Substitutions in a minibinder against Maestro heat-like repeat family member 5

A single tyrosine is the only aromatic residue in an otherwise aliphatic and charged helical site on Maestro heat-like repeat family member 5, from the manakins (Pipridae). The target shown may be one domain of that protein, and the binder is an 82-residue minibinder with two helices facing the site. All structures and binding effects described here come from computation, not from measurement.

Target sequence: MLAELLQFVVGRDEKRMRKEVWRALVPLLFRMSDQVPSVAKASREALLAAAELLKWKTLKHLLQRERLWELGACLLQNSRSRAEDFIHQSLPYLQDPQANVRLAAVRFIGLITRRLREQTTESQADILSALQPLEKDWDISVSSLAARTTSILRSPCVQQRPRGLLRALRCCWP

Starting binder: MSEEEIEKAKELKDEMFSLMKGLYDEGVNDADFIIALVFFLKFAYLSQLLKKHPGDEKIKKELEKAAKELRKAAKKVLKKRR

Modelled complex:
């Protein structure tokens, strides 16, 4: 009884530590795009430490390449059960004062909803509501991507990026 | 590690987790929050390293330093929200 309880408490500490490291990934991913160079650098170094803690060699190697698209996809590859959490963590960043951070958030949310759509159905209304103001964002990269992301999200049949025919049929039919 | 050191380490971990929970619950997401995250991840890394090298005084000192910096960063974040 006592020895089993101690083993449970130790395992719980390890599980709690990993949970908090996982929660740090999204904020750090977005702040790698911060316009202040020291913040971006610190975020990258912290994300590398997180990769070490999770023993995630692929993520570690990708961080050396500085491509947000590849990092986002890597996070989702081993994280299907975390899709709702990633969405909820990302939504506040859609209102960040920096266009770079807003763009990173729209990009990641778009990636989640395209690759893990069935895991985010309960958040779809929240996502659409949060993206709506960004369709009129003064930054053209943000407004363009928000509009595209909204359009894809409203399409009921698209799980993968459509080829030419599906592009013509991407609105709800009939 | 002695039984007293194990208990102290557990108390320190509980404090660090509580600080991070508080920051997450406040919904902060600015650059000062990133500084807190940096020190939390350093603390987490050193905690795992100390498990592998119990009694290493250099790791222990760096762990306590990271905890102190996390406390400092967390206070700054929460103070700005007022």
């Amino acid at each position: 009884m006592l020895a089993e309880l101690l083993q449970f408490v130790v395992g719980r500490d390890e599980k709690r530590m990993r949970k908090e490291v996982w929660r740090a990934l999204v904020p750090l991913l977005f702040r790698m795009s911060d316009q202040v160079p020291s913040v971006a650098k610190a975020s990258r170094e912290a994300l590398l430490a997180a990769a070490e803690l999770l023993k995630w060699k692929t993520l570690k190697h990708l961080l050396q390449r500085e491509r947000l698209w590849e990092l986002g996809a890597c996070l989702l590859q081993n994280s299907r059960s975390r899709a709702e959490d990633f969405i909820h963590q990302s939504l506040p960043y859609l209102q960040d004062p920096q266009a770079n951070v807003r763009l990173a958030a729209v990009r990641f949310i778009g990636l989640i909803t395209r690759r893990l759509r069935e895991q985010t159905t309960e958040s779809q209304a929240d996502i659409l509501s949060a993206l709506q103001p960004l369709e009129k964002d003064w930054d053209i990269s943000v407004s363009s991507l928000a509009a595209r992301t909204t359009s894809i999200l409203r399409s009921p049949c698209v799980q993968q990026r459509p080829r030419g025919l599906l592009r013509a049929l991407r609105c709800c039919w009939p | 590690m002695s039984e007293e050191e194990i208990e102290k380490a557990k108390e320190l971990k509980d404090e660090m987790f509580s600080l991070m929970k508080g920051l997450y619950d406040e919904g902060v997401n600015d650059a000062d929050f990133i500084i807190a995250l940096v020190f939390f991840l350093k603390f987490a890394y050193l905690s795992q390293l100390l498990k592998k090298h119990p009694g290493d005084e250099k790791i222990k000192k760096e762990l306590e330093k990271a905890a102190k910096e996390l406390r400092k960063a967390a206070k700054k974040v929460l103070k700005k929200r007022r």

Every substitution is in the binder. Each mutant is made from, and compared with, the baseline, meaning the best design so far.

Problem. What follows from changing lysine 13 to leucine and alanine 31 to aspartate?

Solution. The mutant is predicted to bind more tightly and becomes the baseline. In the first helix, Leu13 rests against the target's Asp13, where lysine made no lasting contact. In the second, Asp31 trades alanine's contact with target Val39 for a salt bridge to target Arg31, despite lying near target Asp34. Either the added packing or the charge pair could account for the gain.

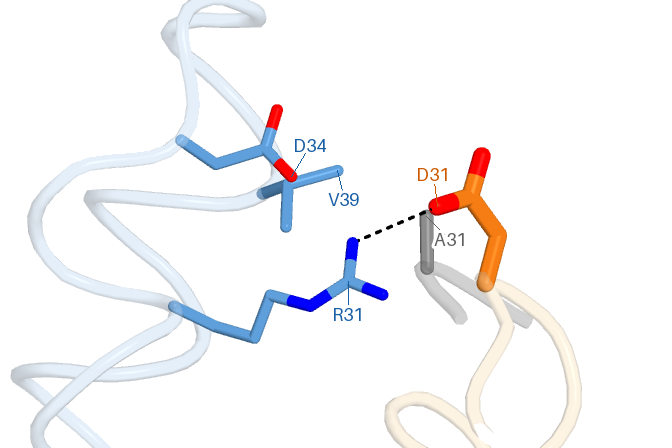
Alanine 31 (gray) to aspartate (orange), with target Arg31, Asp34 and Val39 in blue. Each close-up shows one of several predicted models, with close polar atoms joined by dashes; the text goes by what most predictions agree on, which may be fewer bonds.

Problem. How does tyrosine 24 to lysine, in the first helix, affect binding?

Solution. It is predicted to impair binding and is dropped. Tyrosine lies against the target's Arg23 and hydrogen bonds to the backbone of Arg23 and Ala24. Lysine instead forms a salt bridge with target Glu20, but brings a positive charge close to Arg23. Repulsion and lost packing probably outweigh the new bridge.

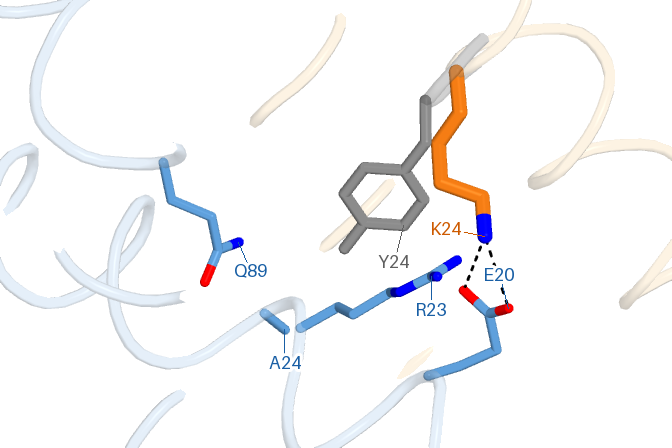
Tyrosine 24 to lysine, with target Glu20, Arg23, Ala24 and Gln89.

Problem. What happens with isoleucine 6 to valine and aspartate 14 to serine, both in the first helix?

Solution. Predicted binding is about the same, so the baseline stays. Val6 touches the target's Leu5 instead of its Leu6. Ser14 gives up a salt bridge to target Arg16 but also escapes the like charge of target Asp13. These effects may cancel.

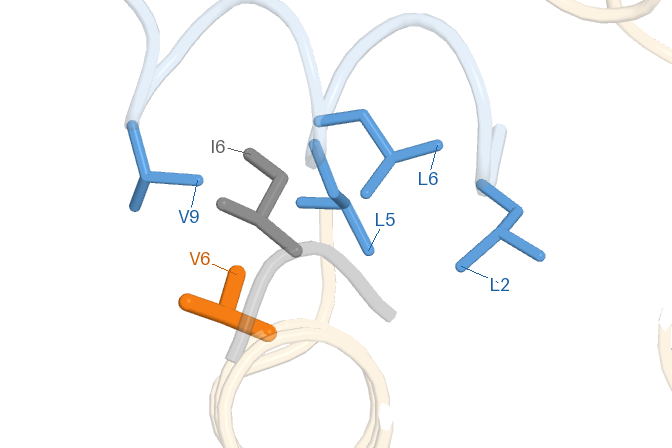
Isoleucine 6 to valine, with target Leu2, Leu5, Leu6 and Val9.

Problem. In the loop, what is the effect of asparagine 29 to leucine?

Solution. The mutant is inferior by the score and is set aside. Both residues hydrogen bond through their backbone to the target's Arg31 and lie against its Tyr93. Leucine adds contact with target Pro92 but cannot hydrogen bond to Tyr93. The previous mutant loses that bond at no net cost, so the contacts do not fully explain this result.

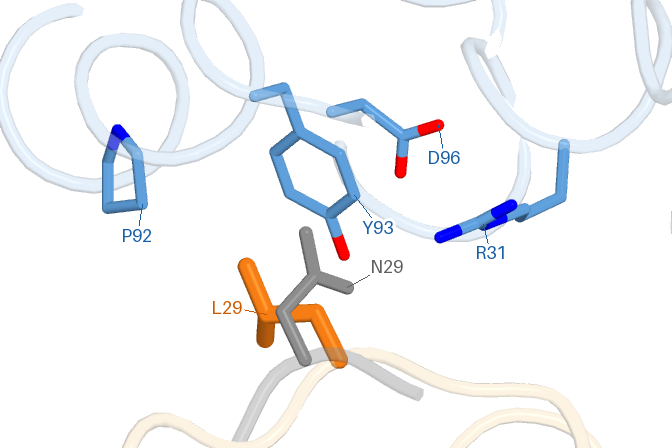
Asparagine 29 to leucine, with target Arg31, Pro92, Tyr93 and Asp96.

Problem. How does phenylalanine 33 to leucine fare in the second helix?

Solution. Weaker binding is predicted, and phenylalanine stays. Its ring sits on the target's Pro27, a common favorable pairing, whereas leucine finds no stable partner. The binder also shifts and loses hydrogen bonds to target Arg23 and Tyr93. The ring probably helps seat this end of the helix.

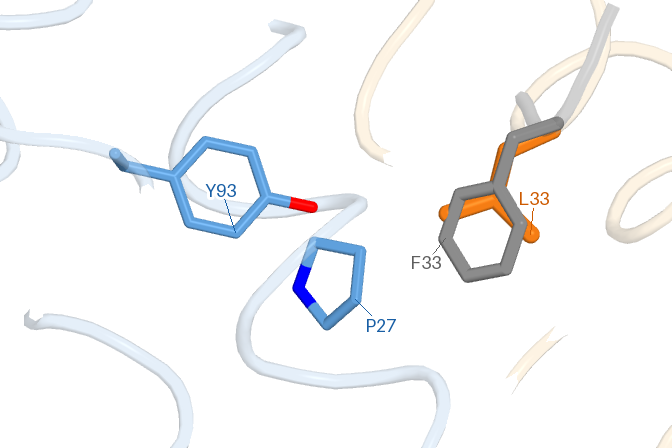
Phenylalanine 33 to leucine, with target Pro27 and Tyr93.

Problem. What does tyrosine 24 to glutamine do?

Solution. The score is essentially unchanged, and the baseline keeps tyrosine. Glutamine still leans on the target's Arg23 but makes neither hydrogen bond to the target backbone. Those bonds therefore seem dispensable, which suggests that lysine's trouble is its charge or its failure to pack.

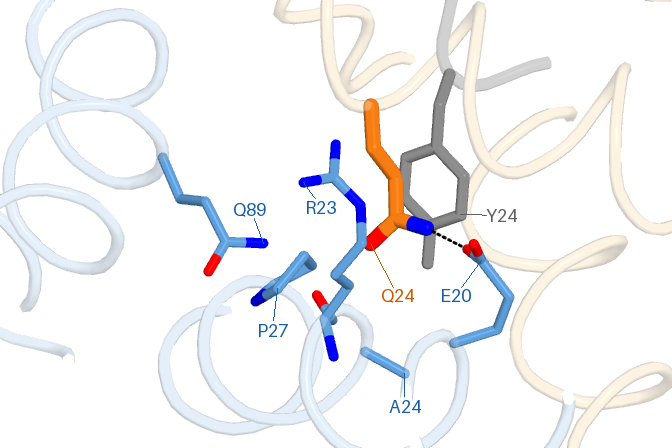
Tyrosine 24 to glutamine, with target Glu20, Arg23, Ala24, Pro27 and Gln89.

Problem. What comes of leucine 37 to valine together with alanine 44 to tyrosine, both in the second helix?

Solution. The mutant is predicted to bind far more weakly and is discarded. Leu37 spans the target's Ala24, Pro27 and Leu28, while the shorter valine reaches only Leu28. Tyr44 keeps alanine's contacts with target Met17 and Leu53, adds Val10 and hydrogen bonds to Glu14, but binder Leu41 loses target Ala50. The bulky ring may prop the helix away, the valine may leave a gap, or both.

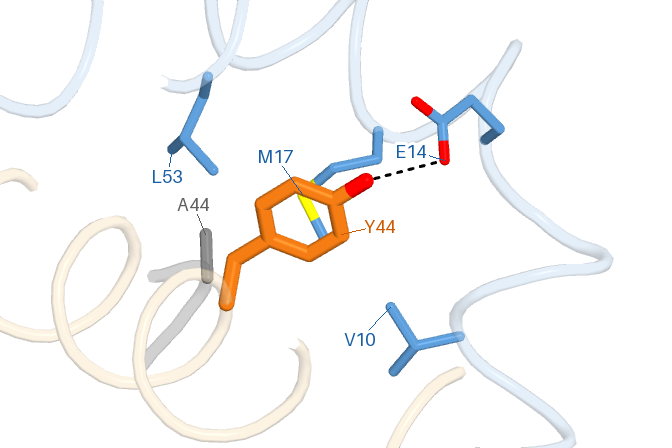
Alanine 44 to tyrosine, with target Val10, Glu14, Met17 and Leu53.

Problem. How does the design respond to isoleucine 34 to methionine, in the second helix?

Solution. This substitution is predicted to improve binding and joins Leu13 and Asp31 in the new baseline. Isoleucine touches the target's Pro27 and Arg31, methionine only Arg31. Elsewhere, binder Ser18 gains a hydrogen bond to target Arg16, binder Tyr24 moves a backbone bond from target Arg23 to Glu20, and binder Asp31 no longer lies close to target Asp34. The flexible, unbranched side chain may let the whole interface settle better.

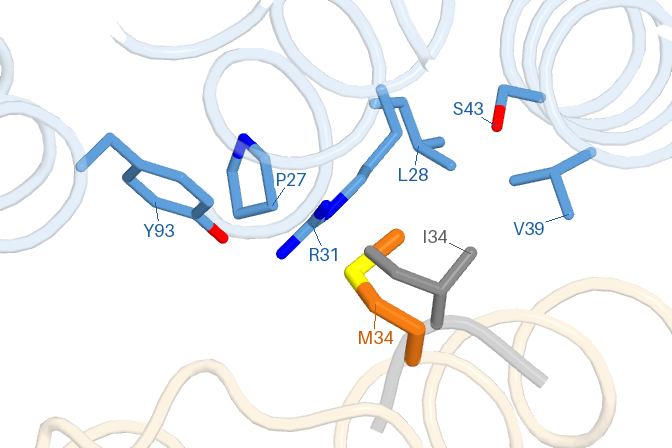
Isoleucine 34 to methionine, with target Pro27, Leu28, Arg31, Val39, Ser43 and Tyr93.

Problem. One helical turn along, what is the result of valine 38 to serine?

Solution. The mutant is predicted to bind more weakly, so valine is kept. Valine has no persistent target contact in this baseline, and serine only grazes the target's Leu28, Ala42 and Ala46. The binder shifts, losing the hydrogen bonds from its Ser18 and Tyr24. A hydroxyl may suit these nonpolar surroundings poorly, though the direct contacts say little.

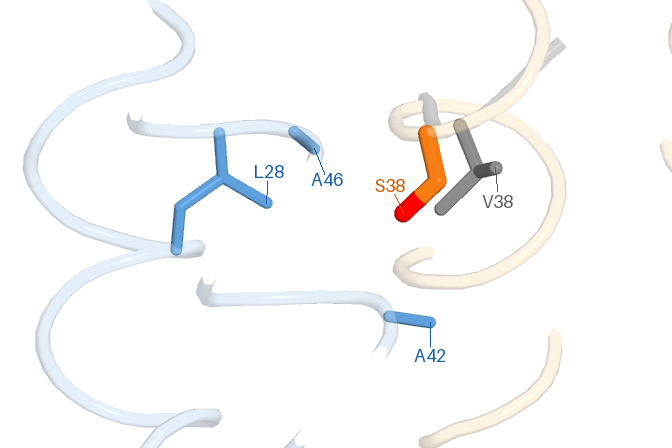
Valine 38 to serine, with target Leu28, Ala42 and Ala46.

Problem. What if alanine 44 to tyrosine is paired with lysine 51 to alanine?

Solution. The pair is far inferior by the score and is dropped. No reliable binding arrangement emerges, so the new contacts are unknown. In the baseline, Ala44 fits against the target's Met17 and Leu53, and Lys51 forms a salt bridge with its Glu14. Both mutants carrying Tyr44 fare badly, which hints at crowding, but neither tests it alone.

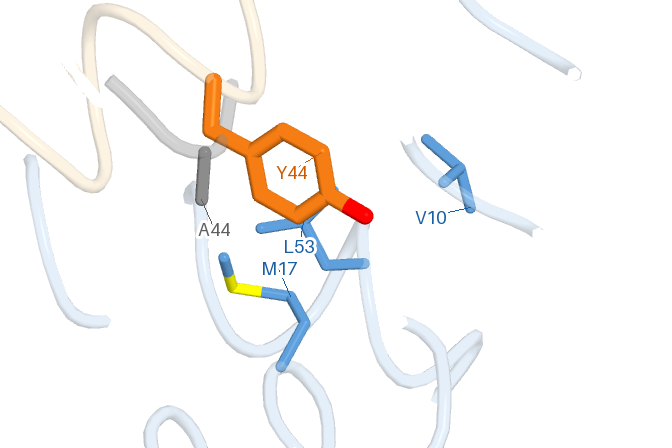
Alanine 44 to tyrosine, with target Val10, Met17 and Leu53.

Problem. How do asparagine 29 to serine and isoleucine 35 to leucine perform together?

Solution. They are predicted to impair binding severely and are not kept. Ser29 hydrogen bonds to the target's Arg31 but lacks asparagine's packing on Tyr93. Position 35, in the second helix, has no regular target contact before or after. The binder moves, and its Gln48 leaves target Met17. An altered loop or altered packing within the binder could be responsible.

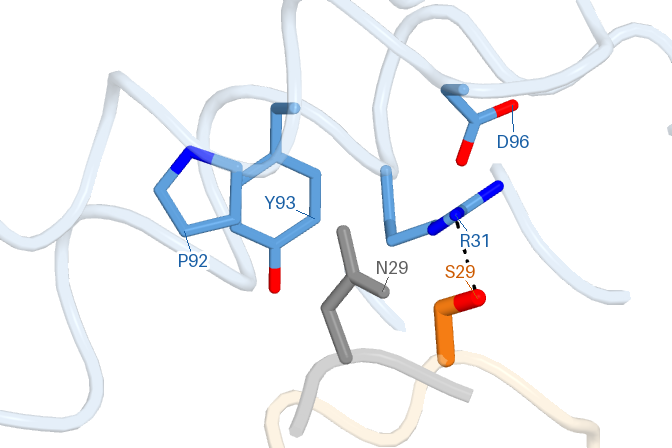
Asparagine 29 to serine, with target Arg31, Pro92, Tyr93 and Asp96.

Problem. Further along the second helix, what does lysine 51 to tyrosine do?

Solution. Predicted binding weakens, and lysine remains. Both side chains touch the target's Val10, but only lysine forms a salt bridge with its Glu14. Since the packing survives, the lost charge pair is the likely cause.

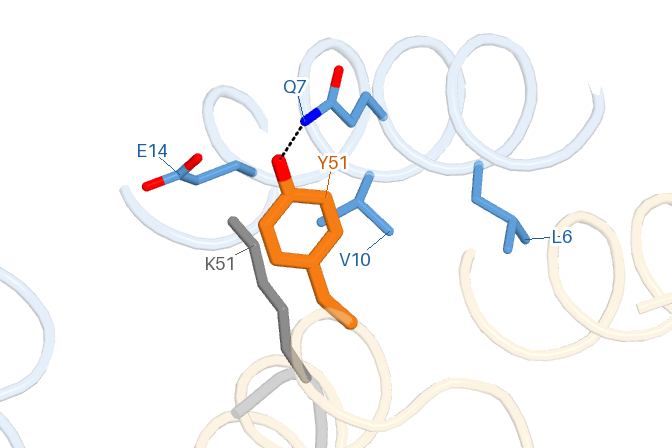
Lysine 51 to tyrosine, with target Leu6, Gln7, Val10 and Glu14.

Problem. What follows from methionine 20 to arginine, in the first helix, with lysine 42 to isoleucine, in the second?

Solution. Much weaker binding is predicted, and the baseline stands. The mutant cannot be placed on the target with confidence. In the baseline, Met20 only brushes the target's Glu20 and Lys42 has no consistent partner, so the contacts do not explain the loss. A disturbance of the binder's own fold is one possibility.

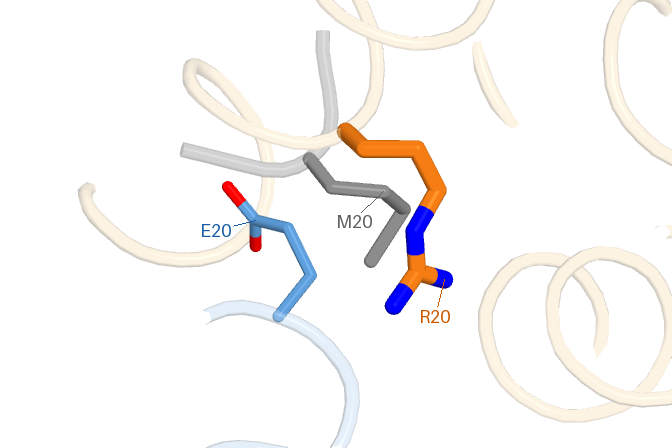
Methionine 20 to arginine, with target Glu20.

Problem. What is the effect of phenylalanine 17 to methionine with tyrosine 24 to arginine?

Solution. The mutant is far inferior by the score and is set aside. In the first helix, Met17 keeps the ring's contacts with the target's Arg16 and Met17 and exchanges Asp13 for Glu20. Arg24 pairs with target Glu20 but lies against the like-charged Arg23, which loses its salt bridge to binder Asp25. This echoes Lys24, although losing the phenylalanine ring may also contribute.

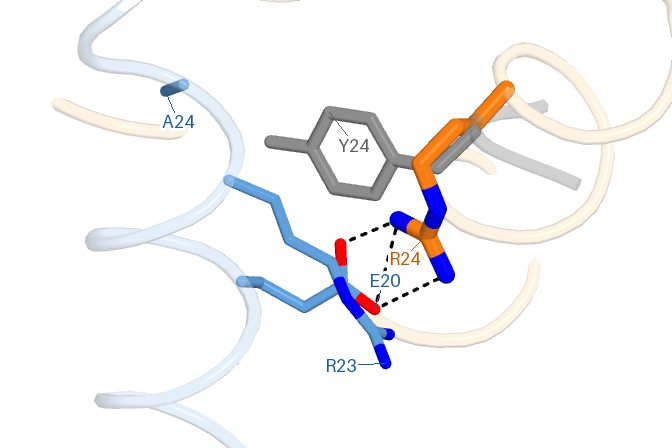
Tyrosine 24 to arginine, with target Glu20, Arg23 and Ala24.

Problem. What happens with phenylalanine 17 to aspartate and leucine 41 to alanine?

Solution. The mutant is predicted to bind far more weakly and is discarded. Phe17 covers the target's Asp13, Arg16 and Met17, while Leu41, in the second helix, lies against its Val21, Ala46 and Ala50. Neither replacement holds a contact, and the binder shifts. Losing nonpolar surface from both helices probably explains the drop, though the shares cannot be separated.

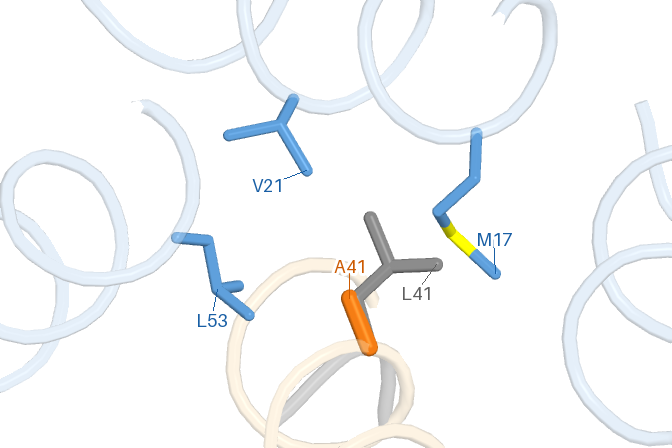
Leucine 41 to alanine, with the old binder laid onto the new pose and target Met17, Val21 and Leu53 drawn.

The best design overall carries lysine 13 to leucine, alanine 31 to aspartate and isoleucine 34 to methionine. It is predicted to bind more tightly than the starting binder, and its interface is modelled with confidence.

Final binder: MSEEEIEKAKELLDEMFSLMKGLYDEGVNDDDFMIALVFFLKFAYLSQLLKKHPGDEKIKKELEKAAKELRKAAKKVLKKRR

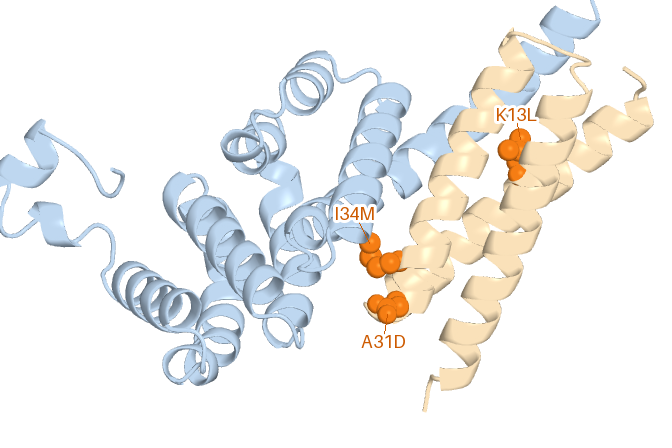
The final complex, with the target pale blue, the binder pale orange and the side chains that differ from the start as orange spheres.

The predictions favor a nonpolar binder face over the target's Met17, Val21, Ala24, Pro27, Leu28, Ala46, Ala50 and Leu53. Single substitutions support a ring at binder position 33, methionine over isoleucine at 34 and valine over serine at 38. Paired substitutions suggest, less firmly, keeping Phe17, Leu37, Leu41 and a small residue at 44.

Around that face, the predictions favor binder Lys51 opposite target Glu14, Asn29 beside target Tyr93, and a neutral tyrosine or glutamine at binder position 24. Binder Leu13 and Asp31 are favored as a pair, although the salt bridge from Asp31 does not persist in the final model. They disfavor a positive charge beside target Arg23, and they caution against extra bulk at binder position 44 and against shortening the side chains that fill the nonpolar surface.